Side-chain requirements of a minibinder for the mRNA cap-binding protein of Coccomyxa viridis

This site on the mRNA cap-binding protein of Coccomyxa viridis poses a mixed chemical problem. A partner must satisfy the backbone hydrogen bonds of an exposed strand edge and cover a neighbouring helix on which hydrophobic and acidic side chains lie close together. The starting design, a 73-residue minibinder, meets this surface with three helices, a strand and an N-terminal loop.

Target sequence: MFFVMKEGILPMYEDEKNLNGGIWSFRVHRRRLQDTWNDLLLSLIGSTVYPDAAAVNGVSINPNTSVVKVWLQKCPEDPSRCEITDSIPNLLPGKAIFLRTRNGT

Starting binder sequence: MFPKSKEEFEEQIFKLLAKRLKKAEKKKGKKNKKYKAVMKLLKAENGKGDLAAQIRELFERKKFKVVPQEEDN

Backbone model:
């Protein structure tokens, strides 16, 4: 598993920069995983992953499960509506799952 | 296919990103916002070396770092 995180942010739920945010999780078809990951990384360094680019703490990939995650510093206003870019083929906002980093009350 | 270490990741990924960006620019890069955004940043930085080296410099300037973790998540 690989994480690409902003300097000073650990890929852990306990990190203060992740604590009040969450993760958009995407299952990607295995045949498309490499291309999708490459596009996500280009989008990350181009600041086009999410409308509020400063809220993006990083991205991660699990090649064994073919899952890609976008780590956000804060929860979206409407977690039923994925605002992760829809311009990456095979990264499908309509099928993304949002998981809060912290289990709320 | 996927690297097993930070060094392997950094050795491979910037070449792969450069290849992806070149391919998109030749065919349909003008239609894709993410590719345009990266190219704009690279031109503004007046980077040196090949495209992969320029992408590495941008990655470092944006202060991203690779954190490889084995199966414990």
């Amino acid at each position: 598993m690989f994480f690409v995180m902003k300097e000073g942010i650990l890929p852990m739920y306990e990190d203060e920069k992740n604590l009040n945010g969450g993760i958009w999780s995407f299952r990607v078809h295995r045949r498309r995983l490499q291309d999708t990951w490459n596009d996500l990384l280009l989008s990350l360094i181009g600041s086009t992953v999410y409308p509020d680019a400063a809220a993006v703490n990083g991205v991660s990939i699990n090649p064994n499960t073919s899952v890609v995650k976008v780590w956000l510093q804060k929860c979206p206003e409407d977690p039923s509506r994925c605002e992760i870019t829809d311009s990456i083929p095979n990264l499908l906002p309509g099928k993304a799952i949002f998981l809060r980093t912290r289990n709320g009350t | 296919m996927f690297p097993k270490s930070k060094e392997e990741f950094e050795e491979q990924i910037f070449k792969l990103l450069a290849k992806r960006l070149k391919k998109a620019e030749k065919k349909k890069g003008k239609k894709n916002k993410k590719y345009k955004a990266v190219m704009k940043l690279l031109k503004a930085e007046n980077g040196k070396g090949d495209l992969a080296a320029q992408i590495r410099e941008l990655f470092e300037r944006k202060k991203f770092k690779v954190v490889p973790q084995e199966e414990d998540n």

All structures and binding outcomes described here are computed predictions, and none comes from an experiment. Each mutant is made from, and compared with, the best design so far, called the template.

(1) Leucine is put in place of Val66, a binder strand residue that only grazes target Phe3 and Val4. Predicted binding is essentially unchanged, and valine stays. Leucine makes the same marginal contact, so its extra carbon probably finds little to cover.

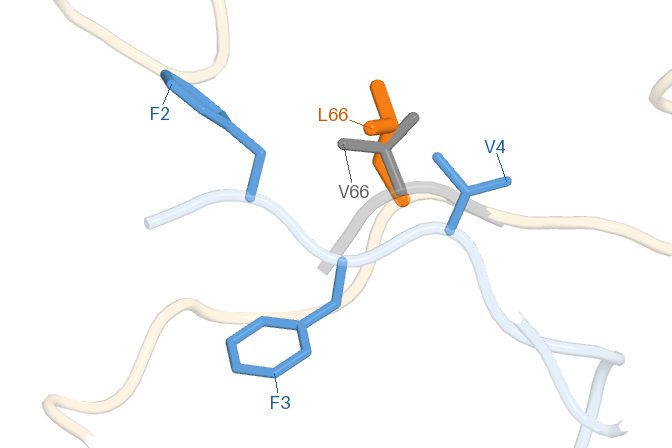
Leucine (orange) in place of Val66 (gray), with target Phe2, Phe3 and Val4 (blue). Dashes in these pictures mark polar contacts in a single prediction; the text follows the consensus of the predictions, so the two can differ.

(2) The binder's N-terminal loop receives leucine in place of Lys4, which hardly reaches target Phe2. By the score the mutant is level with the template, which is retained. Leucine remains just as peripheral, although binder Phe59 picks up target Leu41.

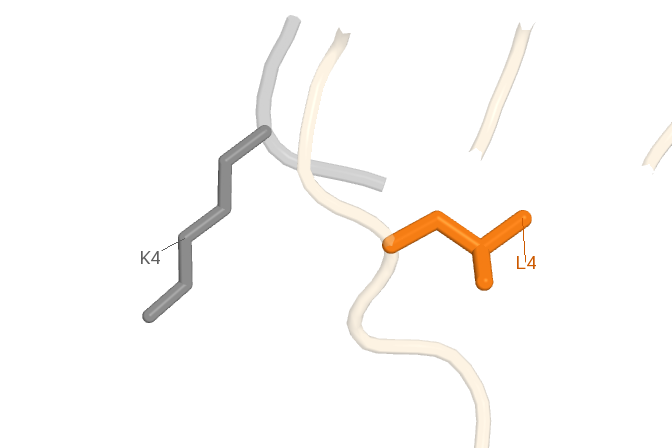
Leucine in place of Lys4, with the old binder laid onto the new pose.

(3) Phenylalanine stands in place of Pro68, a binder strand residue with no persistent target contact. The mutant is a better predicted binder and becomes the template. The ring rests on target Phe2, while binder Lys62 and Glu71 gain hydrogen bonds to the target's Ile45 backbone and Asn62, respectively. Added nonpolar burial is a likely cause, perhaps helped by relief of proline's backbone constraint.

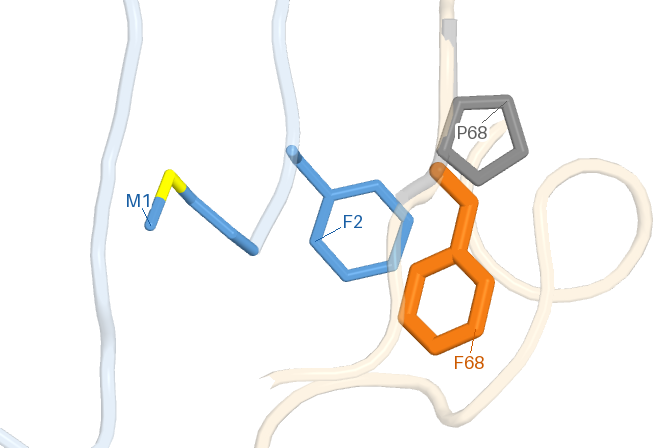
Phenylalanine in place of Pro68, beside target Met1 and Phe2.

(4) The binder's first helix takes tyrosine in place of Phe9, which lies against target Phe2, Val4 and Trp37. This mutant is inferior by the score and is discarded. Tyrosine still touches Phe2 and hydrogen-bonds to Trp37, but packing against Val4 and Trp37 is lost. The hydroxyl seems to cost more in hydrophobic fit than its bond returns.

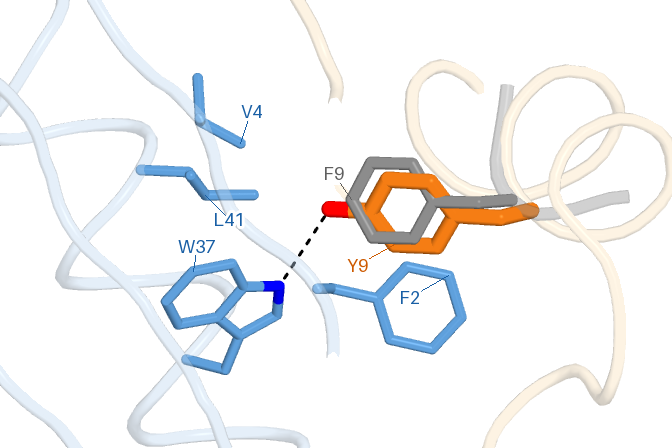
Tyrosine in place of Phe9, among target Phe2, Val4, Trp37 and Leu41.

(5) Leucine is introduced in place of Ser5, a binder loop residue that brushes target Phe2. A poorer predicted binder results, so serine is kept. Leucine finds no lasting partner, binder Pro3 leaves target Phe2, and binder Phe9 leaves target Val4 and Trp37. Serine may help to set the path of the loop into the first helix.

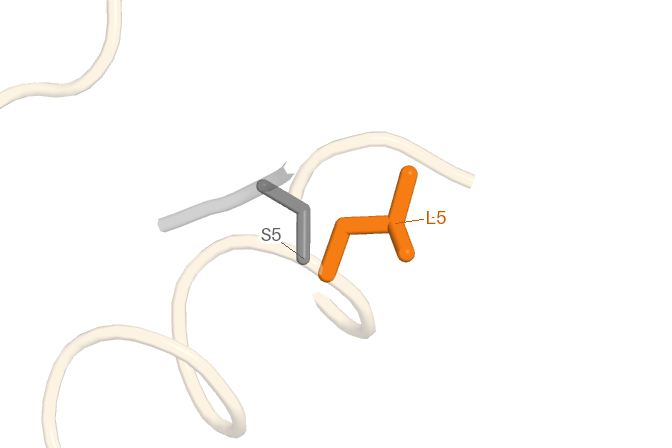
Leucine in place of Ser5, with the old binder superimposed on the new pose.

(6) The binder strand carries isoleucine in place of Val67, which pairs with the backbone of target Phe3 and touches Phe3 and Pro11. The score does not separate the two designs, and the template stands. Isoleucine reproduces these contacts, as might be expected of another β-branched residue.

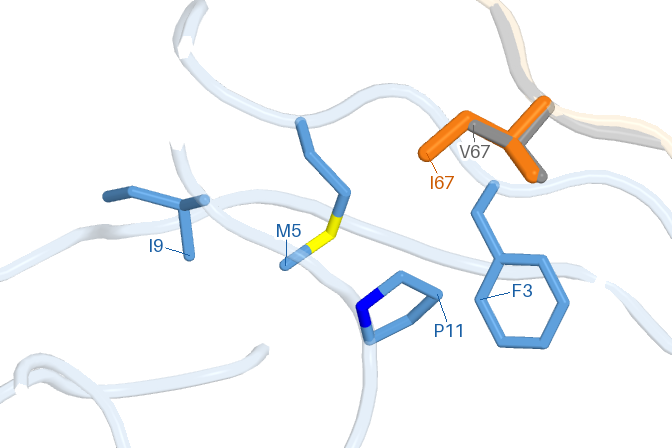
Isoleucine in place of Val67, near target Phe3, Met5, Ile9 and Pro11.

(7) Phenylalanine is put in place of Ile13, which meets target Leu41 from the binder's first helix. By the score the mutant is inferior, and it is dropped. The ring keeps Leu41 and reaches target Val4, but binder Phe9 loses Val4 and Trp37, and binder Lys34 loses its salt bridge to target Asp39. The larger side chain plausibly crowds Phe9, one turn away.

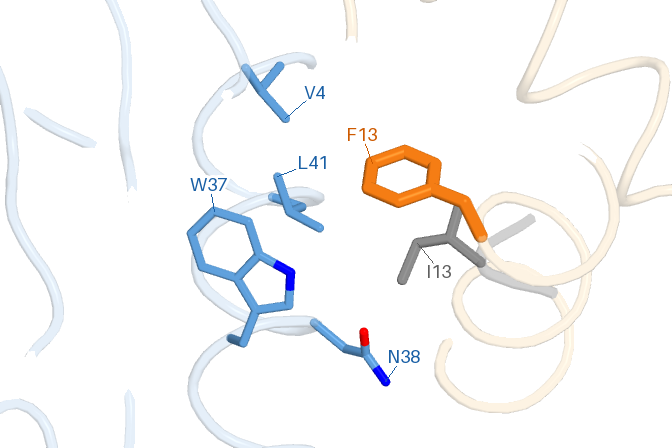
Phenylalanine in place of Ile13, with target Val4, Trp37, Asn38 and Leu41.

(8) The binder begins with serine in place of Met1, which has no stable contact with the target. This mutant is superior by the score and is adopted as the template. Serine makes no stable contact either; binder Lys62 settles against target Ile45, while binder Phe9 loses target Val4. These shifts do not explain the gain.

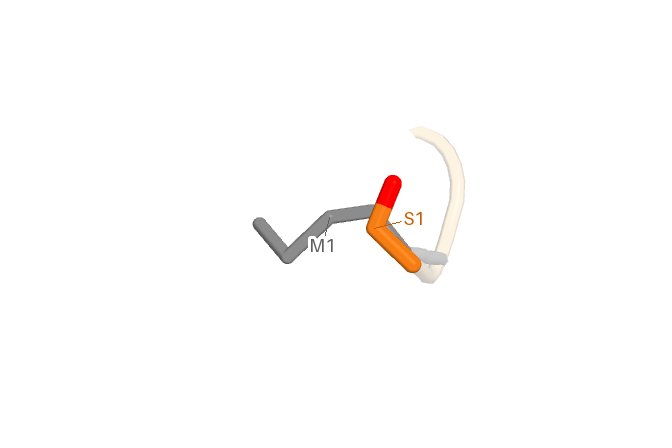
Serine in place of Met1 at the binder's N terminus.

(9) Tyrosine appears in place of Phe68, the binder strand residue lying on target Phe2. Predicted binding holds steady, and phenylalanine is retained. Tyrosine covers the same residue, and binder Glu71 adds a hydrogen bond to target Asn64. The shared ring appears to matter more than the hydroxyl.

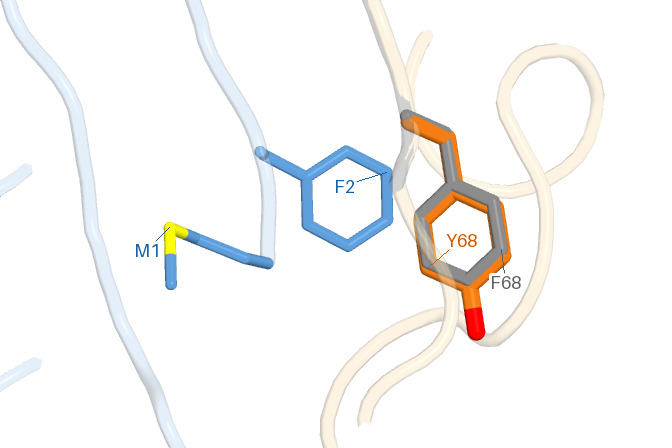
Tyrosine in place of Phe68, beside target Met1 and Phe2.

(10) The binder's second helix takes arginine in place of Lys34, which touches target Asp39, Ser43 and Ile88, with a salt bridge to Asp39 and a hydrogen bond to the Ser87 backbone. The mutant is comparable by the score and is not adopted. Arginine preserves both polar interactions and exchanges Ile88 for target Leu42, suggesting that either cation serves.

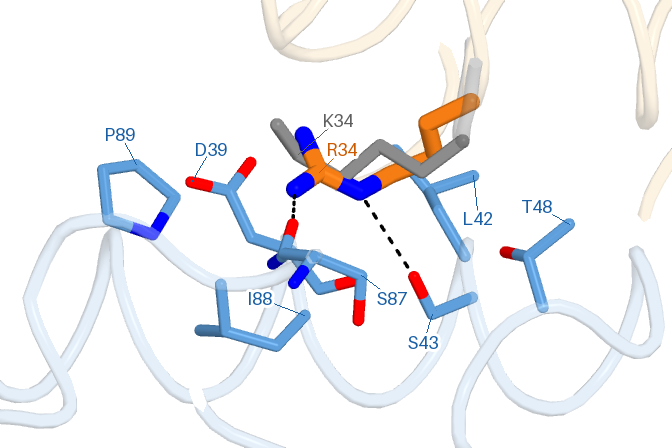
Arginine in place of Lys34, with target residues including Asp39, Leu42, Ser43 and Ser87.

(11) Two binder mutations come together: tryptophan in place of Phe2 in the loop, and phenylalanine in place of Lys65 in the strand. Binder Phe2 sits among target Leu33, Gln34, Ile61 and Pro63, while Lys65 touches target Glu7 and pairs with the Met5 backbone. The double mutant is a better predicted binder, and both mutations enter the template. Tryptophan adds target Trp37, and Phe65 keeps the backbone bond while spreading over target Met5, Lys6, Glu7 and Ile9. Both probably bury more surface, but this comparison cannot apportion the credit.

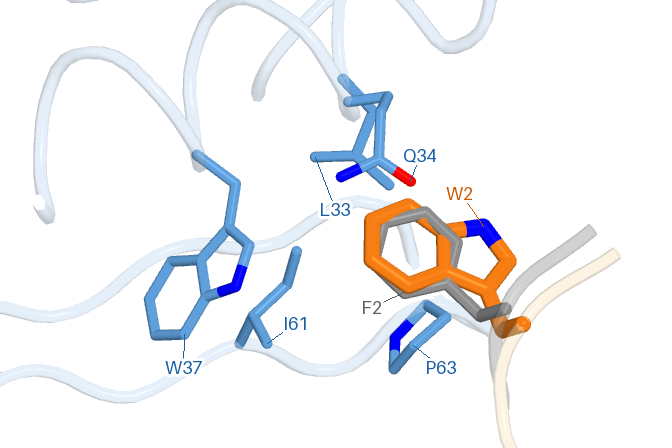
Tryptophan in place of binder Phe2, among target Leu33, Gln34, Trp37, Ile61 and Pro63.

(12) Isoleucine stands in place of Arg20, which reaches from the binder's first helix to touch target Leu42 and form salt bridges with Asp35 and Asp39. The mutation yields a poorer predicted binder and is set aside. Isoleucine contacts target Asn38 and Leu42, but both bridges vanish. Nonpolar contact apparently cannot replace charge pairing at this acidic patch.

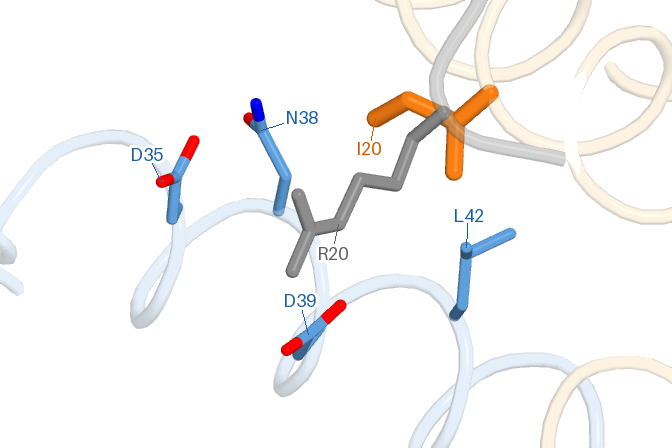
Isoleucine in place of Arg20, facing target Asp35, Asn38, Asp39 and Leu42.

(13) The binder loop receives leucine in place of Trp2, which contacts target Leu33, Gln34, Trp37, Ile61 and Pro63. Leucine is inferior by the score, so tryptophan stays. Of these partners only Trp37 is lost, although binder Phe65 also leaves target Ile9. Since phenylalanine likewise missed Trp37, the reach of the indole is probably valuable.

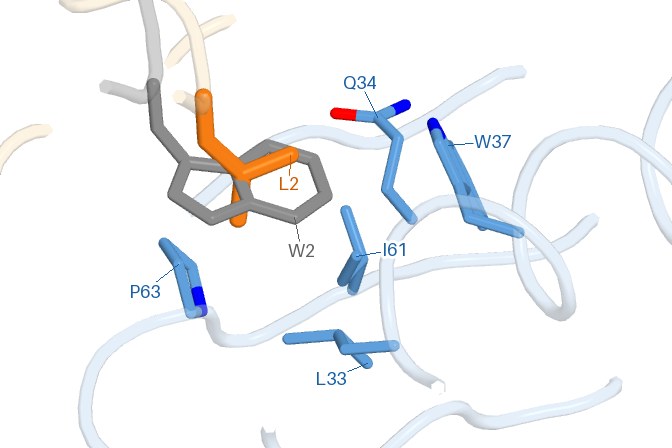
Leucine in place of Trp2, among target Leu33, Gln34, Trp37, Ile61 and Pro63.

(14) Valine is put in place of Phe65, the binder strand residue covering target Met5, Lys6, Glu7 and Ile9. Little changes in predicted binding, and the template keeps phenylalanine. Valine retains only the Glu7 contact and the backbone bond to Met5. The ring thus seems dispensable, which points to Trp2 as the likelier source of the gain in mutant 11.

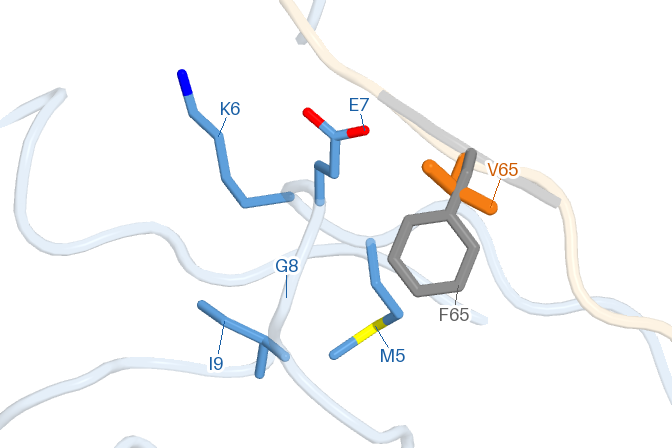
Valine in place of Phe65, along target Met5 to Ile9.

(15) This mutant combines asparagine in place of Leu16, in the binder's first helix, with arginine in place of Lys34, in its second. Leu16 skims target Gln34 and Asn38; Lys34 contacts target Asp39, Ser43, Ile88 and the Ser87 backbone. The result is a far poorer predicted binder, and neither mutation is kept. Asparagine stays marginal and arginine forms a salt bridge with Asp39, but binder Tyr35 loses its hydrogen bond to Asp39 and its contact with target Leu42. Because arginine alone was neutral on an earlier template, suspicion falls on asparagine, a weak helix former, though it is not tested separately.

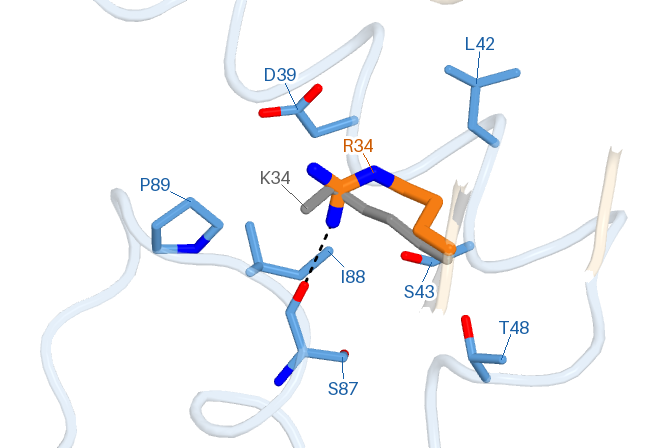
Arginine in place of Lys34 in the double mutant, near target Asp39, Leu42, Ser43 and Ser87.

(16) The binder strand has glycine in place of Phe68, whose ring covers target Phe2. By the score glycine is inferior, and the template stands. It makes only glancing contact with target Met1, Phe2 and Phe3, while binder Phe64 and Phe65 lose packing on target Val4 and Met5, respectively. With proline also less favoured and tyrosine equivalent, the missing ring is the likely cause.

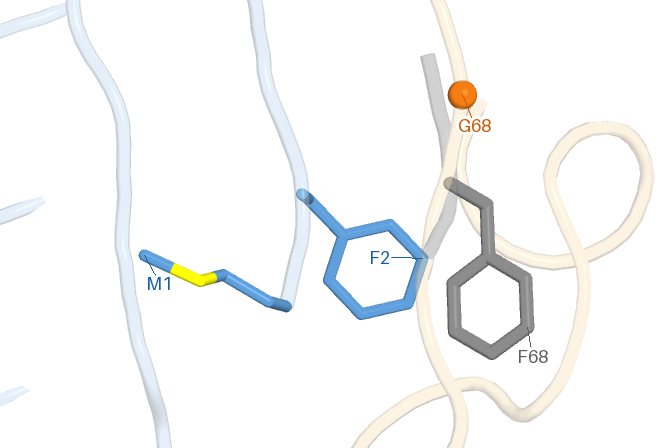
Glycine in place of Phe68, beside target Met1 and Phe2.

(17) Glutamine is introduced in place of Lys34, which meets target Asp39, Ser43, Ile88 and the Ser87 backbone from the binder's second helix. The mutant is about as good a predicted binder, and lysine remains. Glutamine touches only target Leu42 and Ser43, so neither the charge nor the hydrogen bond seems essential here.

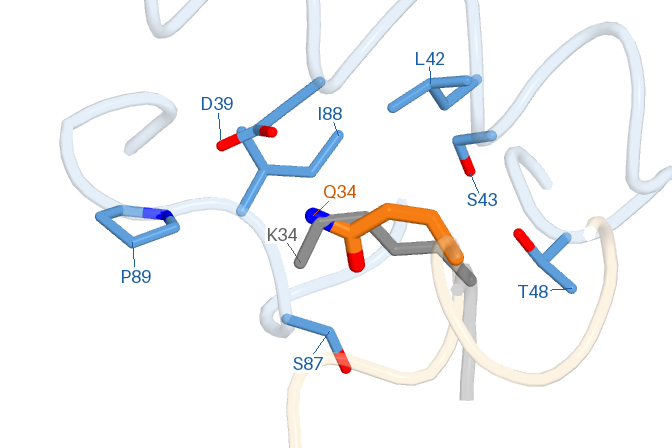
Glutamine in place of Lys34, with target residues including Asp39, Leu42, Ser43 and Ile88.

(18) The binder's third helix takes tryptophan in place of Ile55, which scarcely contacts target Ile45. This mutant is markedly inferior by the score and is rejected. The indole lies against target Leu42 and Ile45, while binder Phe65 loses target Ile9. The contacts hardly account for so large a penalty; the bulky ring may disturb packing among the binder's own helices.

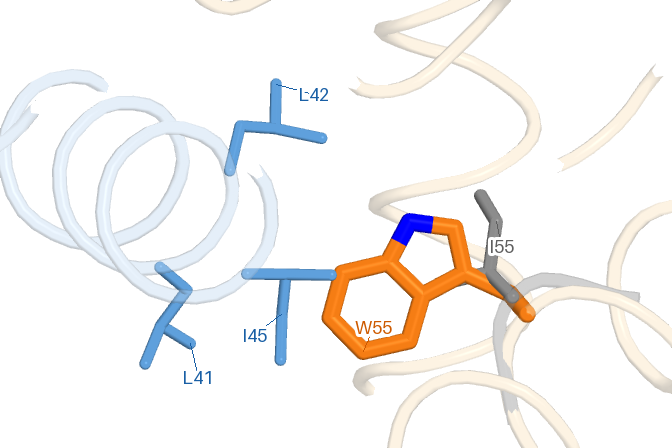
Tryptophan in place of Ile55, near target Leu41, Leu42 and Ile45.

The best design is mutant 11, which differs from the start by Ser1, Trp2, Phe65 and Phe68. It is a far better predicted binder than the starting design, and its interface is modelled with confidence.

Final binder sequence: SWPKSKEEFEEQIFKLLAKRLKKAEKKKGKKNKKYKAVMKLLKAENGKGDLAAQIRELFERKKFFVVFQEEDN

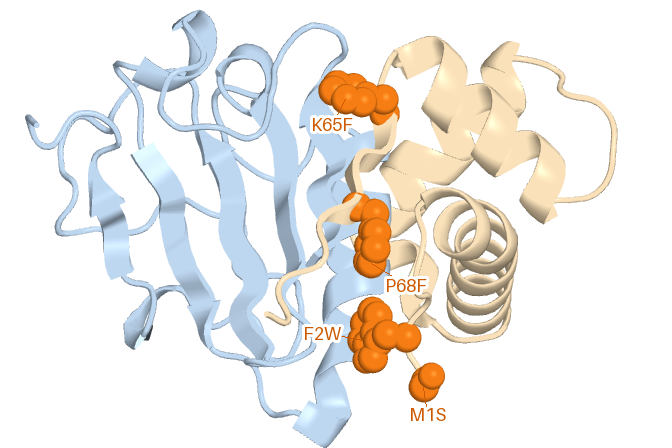
The final complex, with the target pale blue, the binder pale orange and side chains that differ from the start as orange spheres.

The predictions favour a binder whose strand pairs with the target's edge through the backbones of residues 65, 67 and 69, flanked by well-placed aromatic rings. These are tryptophan at binder position 2 to reach target Trp37, phenylalanine at 9 against target Phe2, Val4 and Trp37, and phenylalanine or tyrosine at 68 over target Phe2. Along the target helix, they favour isoleucine at 13 against Leu41 and arginine at 20 to pair with Asp35 and Asp39. Binder Leu17, Tyr35, Leu58, Phe59 and Phe64 also line the interface but are not varied, while positions 4, 34, 65, 66 and 67 tolerate the single mutations tried. Serine is preferred at 1 and 5, for less certain reasons.

The same predictions argue against a hydroxyl at binder position 9, added bulk at 13 or 55, loss of the charge at 20, removal of the ring at 2 or 68 and, probably, asparagine at 16. An added contact appears most useful when it leaves the neighbouring side chains in place.